Antibody replacements against the RelE toxin

The target is the addiction module toxin RelE from Candidatus Kaiserbacteria: MYSIVSSHRFSRSLKKIQTSGTFSTSAASNFELIVICLKRGQAVLTTRRDHALASDMSAYRECHIKGDLLLVYRRFDSELIIELVDIGTHAQIFG

The starting antibody Fv, numbered sequentially along each chain, is: VH: EVQLQQSGAELVKPGASVKLSCKASGYTPIYYEIHWVKQRPGRGLEWIGRIDTEFLDTKYNEKFKSKATLTVDKPSSTAYMQLSSLTSEDSAVYYCARLDYTWIIDSTYWGQGTTLTVSS VL: QAVVTQESALTTSPGETVTLTCRSSTGADIRRFFANWVQEKPDHLFTGLIGGTSDRTPGVPARFSGSLIGNKAALTITGAQTEDEAIYFCALESPTSMVFGGGTKLTVL

The predicted pose of the binder on its target:
Amino acid sequence: MYSIVSSHRFSRSLKKIQTSGTFSTSAASNFELIVICLKRGQAVLTTRRDHALASDMSAYRECHIKGDLLLVYRRFDSELIIELVDIGTHAQIFG
Amino acid sequence: EVQLQQSGAELVKPGASVKLSCKASGYTPIYYEIHWVKQRPGRGLEWIGRIDTEFLDTKYNEKFKSKATLTVDKPSSTAYMQLSSLTSEDSAVYYCARLDYTWIIDSTYWGQGTTLTVSS
Amino acid sequence: QAVVTQESALTTSPGETVTLTCRSSTGADIRRFFANWVQEKPDHLFTGLIGGTSDRTPGVPARFSGSLIGNKAALTITGAQTEDEAIYFCALESPTSMVFGGGTKLTVL
């Protein structure tokens, strides 16, 4: 079982998409289901296109919430921690 | 306010089956699990199994795998446990517990229990 | 099959802080579980207190808190009240199972 922690970056990005109206009811539902799977150590559904970021040994992962809305997270298997790193479109996260 | 209302007491004969219900009212998150628990005097609490409401996935304690069948009717917010091939060992109080999961907080709610008496 | 171990009984006084503990009998790392705490009062009244090891269920008094202490899950009652006299069960939740402890009888005198 994994503990969830939120970065400051994630918290700011979430507030931004909530206030702009780009975080629909279905996107919020999808986000919660993804986090619940992560808490339980379950595989993220294939439709979320979960994958590692970068070619290095980084713990950073990205998965799709809805459309081009993404969750970036990091998993620490030894500590049993999932860090929510960022949320937003590809342009908002990487641009 | 979240409340779990369980079905009334049951008096049944050995060899029969019974279906117990657990109806939730109040706030309902996107994802929750219904867990079922057996209590007999002097024997503490035994976990029977659980069912989730999104994927209808079940997990059972091996002791109860051939005894209990868990289902959910999501439109009515009602979970069911069927107990088959009843014996006197099945006489107990049965609880449902709802475990709510969100990305922020997990919560646990319990029903009032259903007394099952199996007698000839 | 793992057993979950709790103190069988504890005694405290009103206003005191008391901590109940919960562990796997195998010594398994407590962080691999989510601890759940439930209170049983007379008349078979079960009240869920803590889920997810440390999350207080809405409506539960703030004096109840969940934490980890060493390799144990802990329920702390800060400023115990006479109505807190009850049996407290811990359950250790994994992805595939849940195992209840034997319960701790808390007496408040």

Every structure and binding outcome here is predicted by computation rather than measured.

How does heavy-chain T102M alter the interaction with the target? The predicted interaction is greatly diminished, so the starting design remains the baseline, the best so far. T102, in CDR-H3, hydrogen-bonds through its backbone to target K39, and with methionine the complex cannot be modelled reliably. A longer, unbranched side chain may disturb the loop shape that presents this backbone.

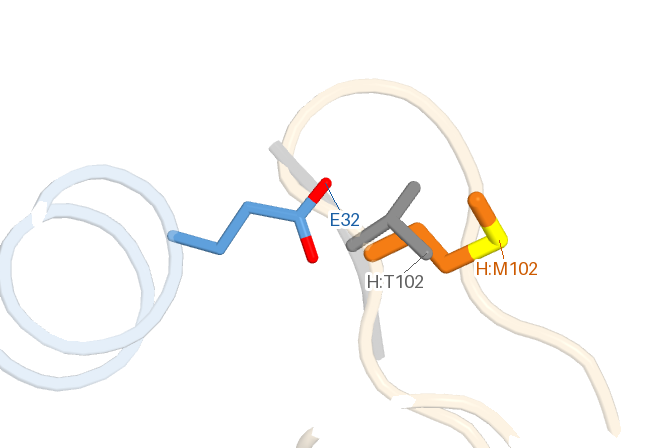
Heavy-chain T102M near target E32, with the old side chain gray, the new one orange and target residues blue. Only one of the repeated predictions is pictured each time, with dashes for its possible hydrogen bonds; the text follows the consensus of the predictions, so the two can differ.

Does heavy-chain W103M compromise binding relative to the baseline? No, it is predicted to roughly match it, and the baseline stays. The CDR-H3 tryptophan lies against target F10, L14, F31, E32, V35 and L84, with a backbone hydrogen bond to E32. Methionine keeps only the packing with F31, E32 and V35, while heavy-chain Y101 shifts from target I36 to R40. A flexible hydrophobic side chain apparently covers enough of this largely nonpolar patch.

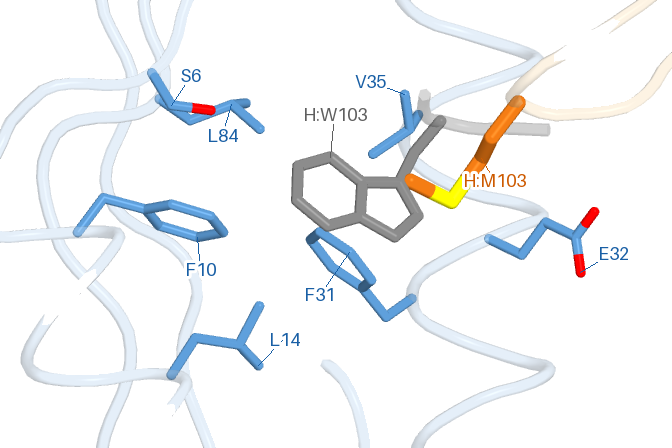
Heavy-chain W103M among target F10, L14, F31, E32, V35 and L84.

How would binding shift if the binder took on heavy-chain I30T and I34V? It would probably not shift, and neither is kept. In CDR-H1, I30 rests against target S29, E32 and L33. Threonine stays beside S29 and L33 and hydrogen-bonds to S29 and E32, plausibly trading nonpolar contact for polar. Heavy-chain position 34 makes no lasting target contact either way.

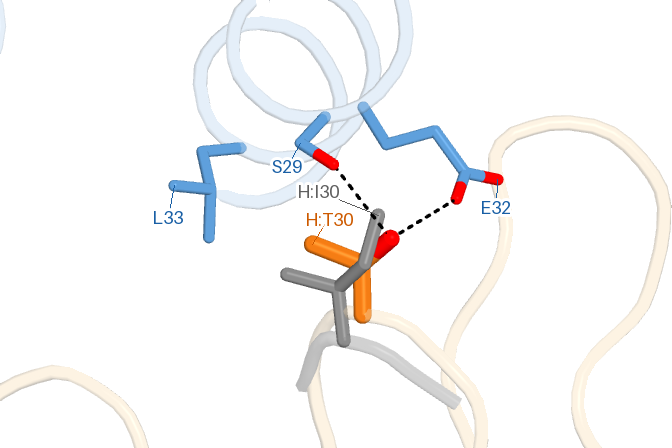
Heavy-chain I30T beside target S29, E32 and L33.

What do heavy-chain I30S and W103K do to the interaction? They diminish it sharply in the prediction and are dropped. No dependable complex emerges. Serine offers little surface to target L33, and lysine would bring a charge to the nonpolar patch around target F31 and V35, but either could be responsible.

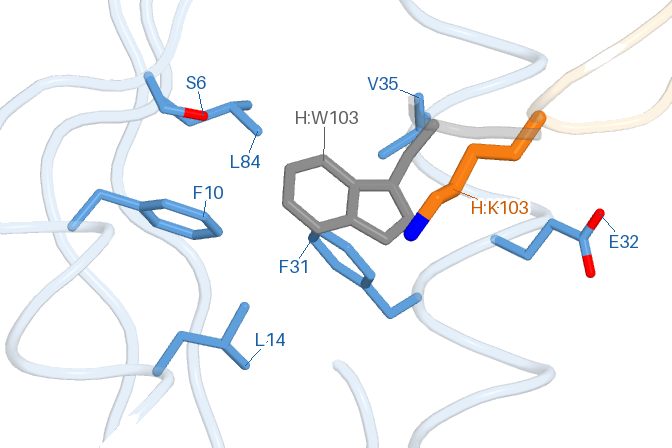
Heavy-chain W103K with target F10, L14, F31, E32, V35 and L84.

Do heavy-chain Y31V and light-chain F33Y compromise binding? Yes, predicted binding is weaker, and the baseline stands. Heavy-chain Y31 covers target L33 and I36, while light-chain F33 only grazes target M1. Valine may be too short to reach that helical surface, though the new arrangement is too uncertain to tell.

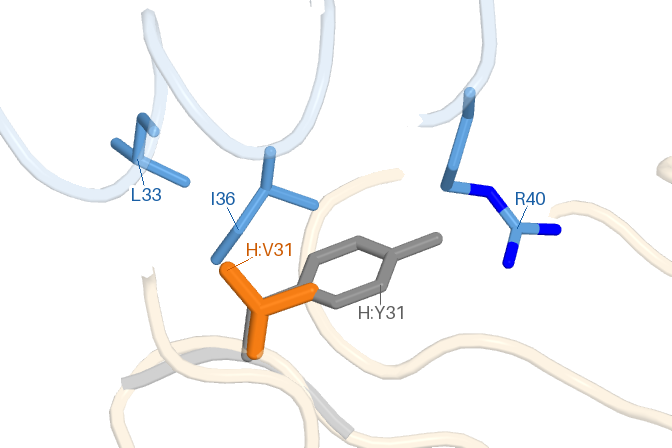
Heavy-chain Y31V near target L33, I36 and R40.

How would binding shift with light-chain R32N and E93Q? It would probably stay about level, so the baseline is unchanged. R32, in CDR-L1, loses its backbone hydrogen bond with target M1, and E93, in CDR-L3, loses its salt bridge to target R40. Both new amides only brush the target. The contacts do not explain why these losses cost so little.

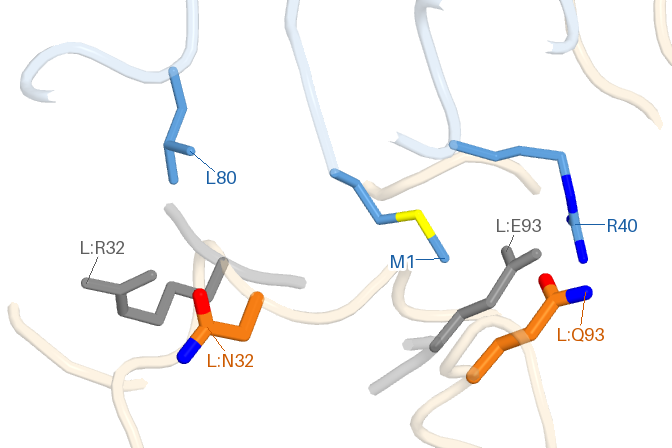
Light-chain E93Q and R32N with target M1, R40 and L80.

How do heavy-chain E54R and D106E alter the interaction? The computed interaction is much diminished, and both are discarded. E54, in CDR-H2, lies against target L33, and D106, in CDR-H3, forms a salt bridge with target K39. The variant has no trustworthy placement. Reversing a charge near a lysine- and arginine-bearing face could hurt, as could lengthening the bridging acid.

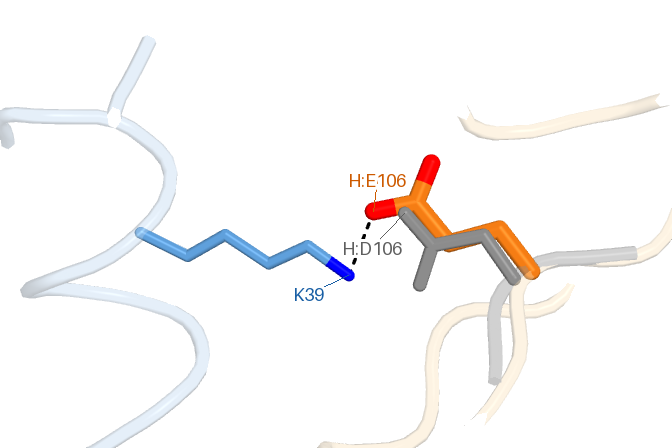
Heavy-chain D106E beside target K39.

Do heavy-chain T102E and light-chain F33A compromise binding? Yes, severely according to the prediction, and they are set aside. The complex becomes uncertain, as it did with T102M, which fits a poor tolerance for long side chains at heavy-chain 102. Removing the light-chain ring beside target M1 may contribute too.

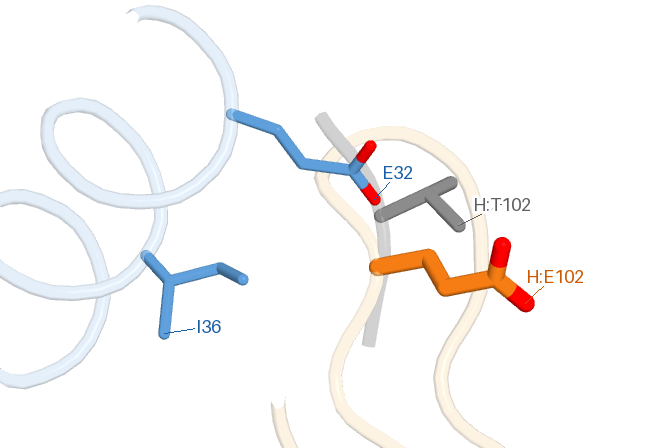
Heavy-chain T102E near target E32 and I36.

How would binding respond to heavy-chain E54D and light-chain F34L? It would likely weaken, so neither carries forward. The shorter aspartate hardly reaches target L33. In CDR-L1, F34 contacts target M1 and K39, whereas leucine retains only M1. Each replacement gives up some contact, and their costs cannot be separated.

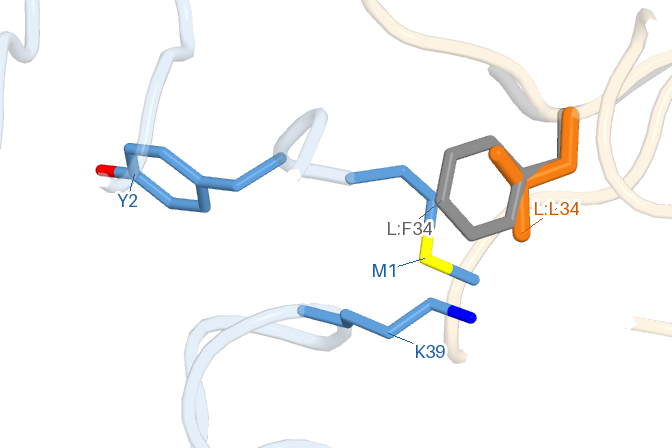
Light-chain F34L with target M1, Y2 and K39.

What happens to the interaction with heavy-chain R50D and T102E? It is predicted to be greatly diminished, and the baseline holds. R50, in CDR-H2, sits close to the like charge of target R40, so an acid looks attractive there. Yet no reliable complex forms. Since replacing heavy-chain T102 can do that alone, this round says little about R50D.

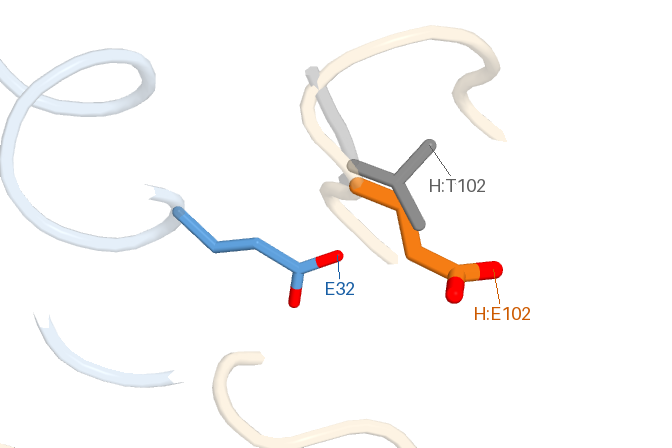
Heavy-chain T102E near target E32.

Does light-chain F34K compromise binding? No, it is a predicted improvement and becomes the baseline. Lysine gives up phenylalanine's contact with target K39 but stays against M1, and it adds hydrogen bonds to the target's Y2 backbone and to S3. A long side chain with a donor at its tip seems to suit the target's N-terminus, where nonpolar and polar groups lie together.

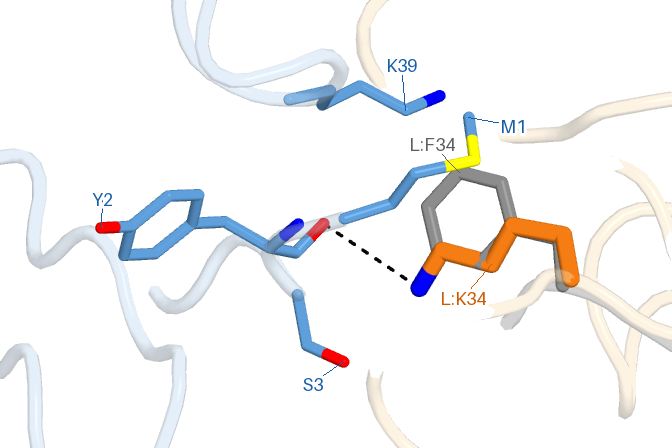
Light-chain F34K with target M1, Y2, S3 and K39.

How would binding shift with heavy-chain Y31M and W103L? It would likely weaken, and the F34K baseline remains. Methionine preserves the contacts with target L33 and I36. Leucine reaches only target E32 and V35, losing the backbone hydrogen bond and even the F31 contact that W103M kept. Poorer coverage of that patch is a plausible cause, though Y31M may share in it.

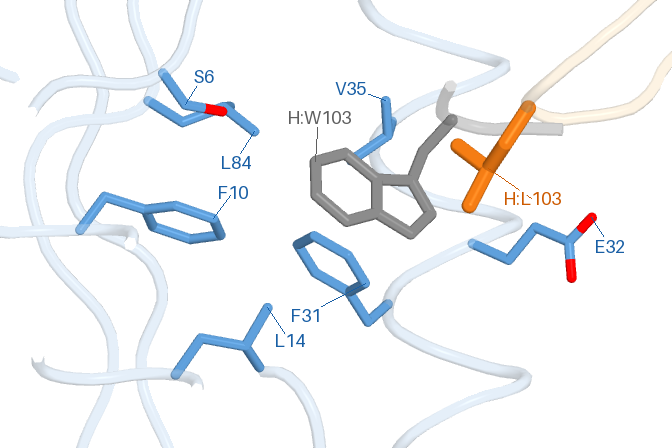
Heavy-chain W103L among target F10, L14, F31, E32, V35 and L84.

How do heavy-chain I105D and light-chain P95T alter the interaction? The modelled interaction is enhanced, and both join the baseline. In CDR-H3, I105 has no stable target contact, while aspartate comes just within reach of target K39, whose charge it complements. In CDR-L3, proline's packing with target M1 gives way to threonine's light contact with M1, R40 and G41. Light-chain R32 also settles against target L80. Better charge matching or a freer loop could explain the gain.

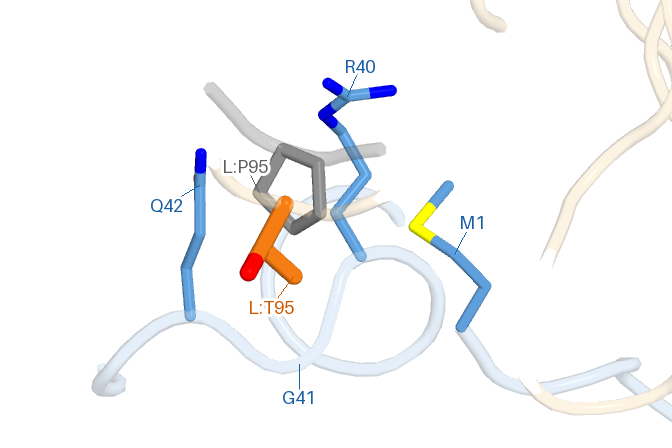
Light-chain P95T with target M1, R40, G41 and Q42.

Do heavy-chain I34V and light-chain E93D compromise binding? No, together they improve the prediction and are carried forward. The valine makes no steady target contact, and the shorter acid keeps the salt bridge to target R40. Elsewhere, heavy-chain Y31 hydrogen-bonds to target Q42, heavy-chain F55 meets Q42, and light-chain R31 pairs backbone to backbone with target M1, although light-chain R32 leaves target L80. The binder may be seating itself differently. I34V was in a neutral pair earlier, which hints at E93D without isolating it.

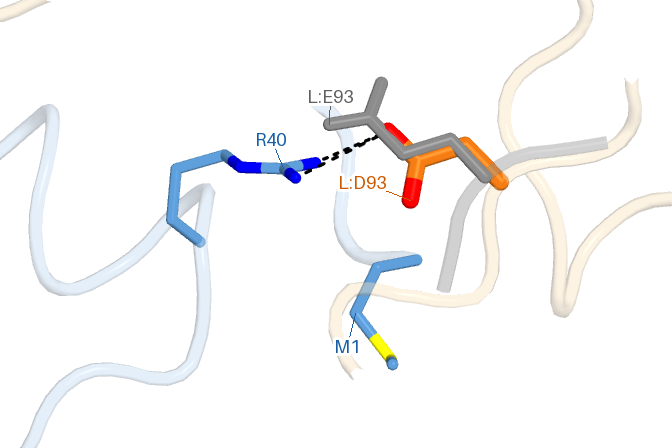
Light-chain E93D with target M1 and R40.

How would binding shift with heavy-chain F55Y and W103F? It would likely weaken a great deal, so both are left out. In CDR-H2, tyrosine leaves target C37 and Q42 for L45. Phenylalanine at 103 loses target F10, L14 and L84, and the hydrogen bonds from heavy-chain Y31 and light-chain R31 and K34 disappear. W103M tolerated similar packing losses on an earlier baseline, so ring size alone is a doubtful explanation, and F55Y may matter.

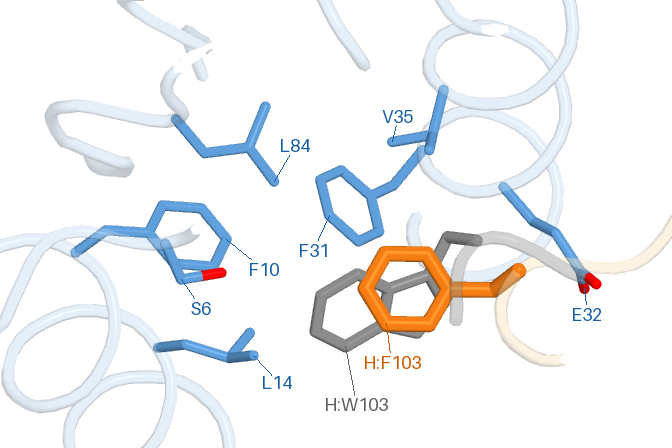
Heavy-chain W103F among target F10, L14, F31, E32, V35 and L84.

What do heavy-chain I104L and light-chain K34F do to the interaction? It is diminished in the model, and the baseline is kept. Either residue at heavy-chain 104 merely skims target K39. The restored phenylalanine contacts target M1, K39 and R40 but cannot hydrogen-bond to S3, and the heavy-chain contacts with target C37 and Q42 vanish. This agrees with the earlier gain from lysine.

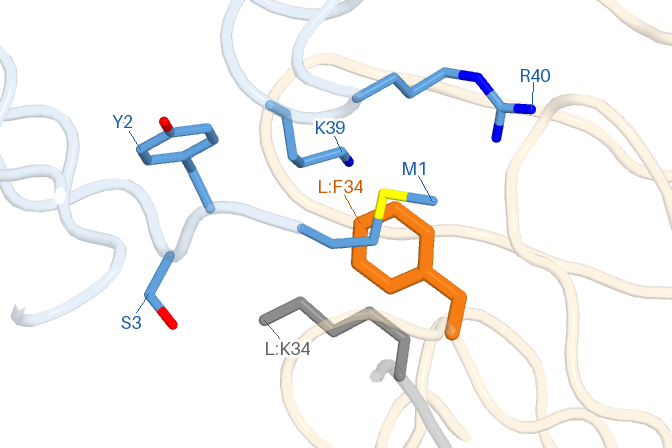
Light-chain K34F with target M1, Y2, S3, K39 and R40.

Do light-chain K34F and T95P compromise binding? Yes, the predicted loss is large, and neither is adopted. The hydrogen bond to target S3 and the heavy-chain contacts with target C37 and Q42 go again, and proline keeps target M1 but loses threonine's contact with R40. The steeper fall than in the previous round suggests that T95 contributes as well.

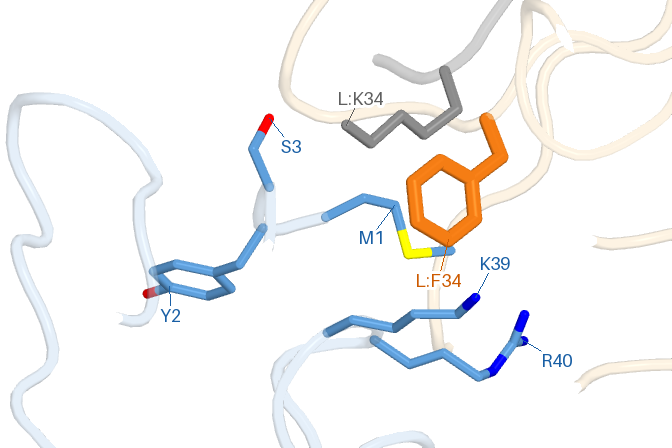
Light-chain K34F beside target M1, Y2, S3, K39 and R40.

The best design overall carries heavy-chain I34V and I105D with light-chain F34K, E93D and P95T. It is predicted to bind far better than the start, with moderate confidence in the modelled interface.

Its sequence is: VH: EVQLQQSGAELVKPGASVKLSCKASGYTPIYYEVHWVKQRPGRGLEWIGRIDTEFLDTKYNEKFKSKATLTVDKPSSTAYMQLSSLTSEDSAVYYCARLDYTWIDDSTYWGQGTTLTVSS VL: QAVVTQESALTTSPGETVTLTCRSSTGADIRRFKANWVQEKPDHLFTGLIGGTSDRTPGVPARFSGSLIGNKAALTITGAQTEDEAIYFCALDSTTSMVFGGGTKLTVL

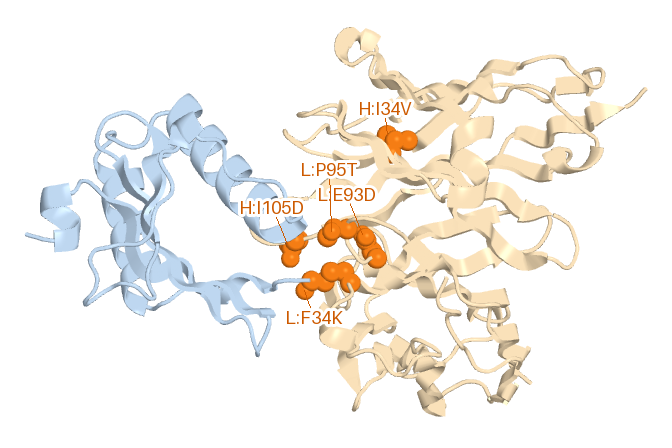
The whole final complex, with the target pale blue, the binder pale orange and side chains that differ from the start as orange spheres.

What does this target want from a binder? At its N-terminus, the predictions favor a long hydrogen-bond donor, light-chain K34, over phenylalanine, alongside backbone bonds from light-chain R31 and R32 to target M1. Around target K39 and R40 they favor acids, at heavy-chain 33, 105 and 106 and light-chain 93, with threonine at light-chain 95, although none of these is tested alone.

Along the target's helix, the favored design places heavy-chain Y31 over L33 and I36, heavy-chain F55 against C37 and Q42, and heavy-chain W103 on the nonpolar patch around F31 and V35. Methionine can stand in at heavy-chain 103 in the starting design, and heavy-chain 30 appears to accept isoleucine or threonine. The predictions argue most directly against lengthening heavy-chain T102. With less certainty, because the replacements come in pairs, they also disfavor lysine, leucine or phenylalanine at heavy-chain 103 and giving up the aromatic ring at heavy-chain 31.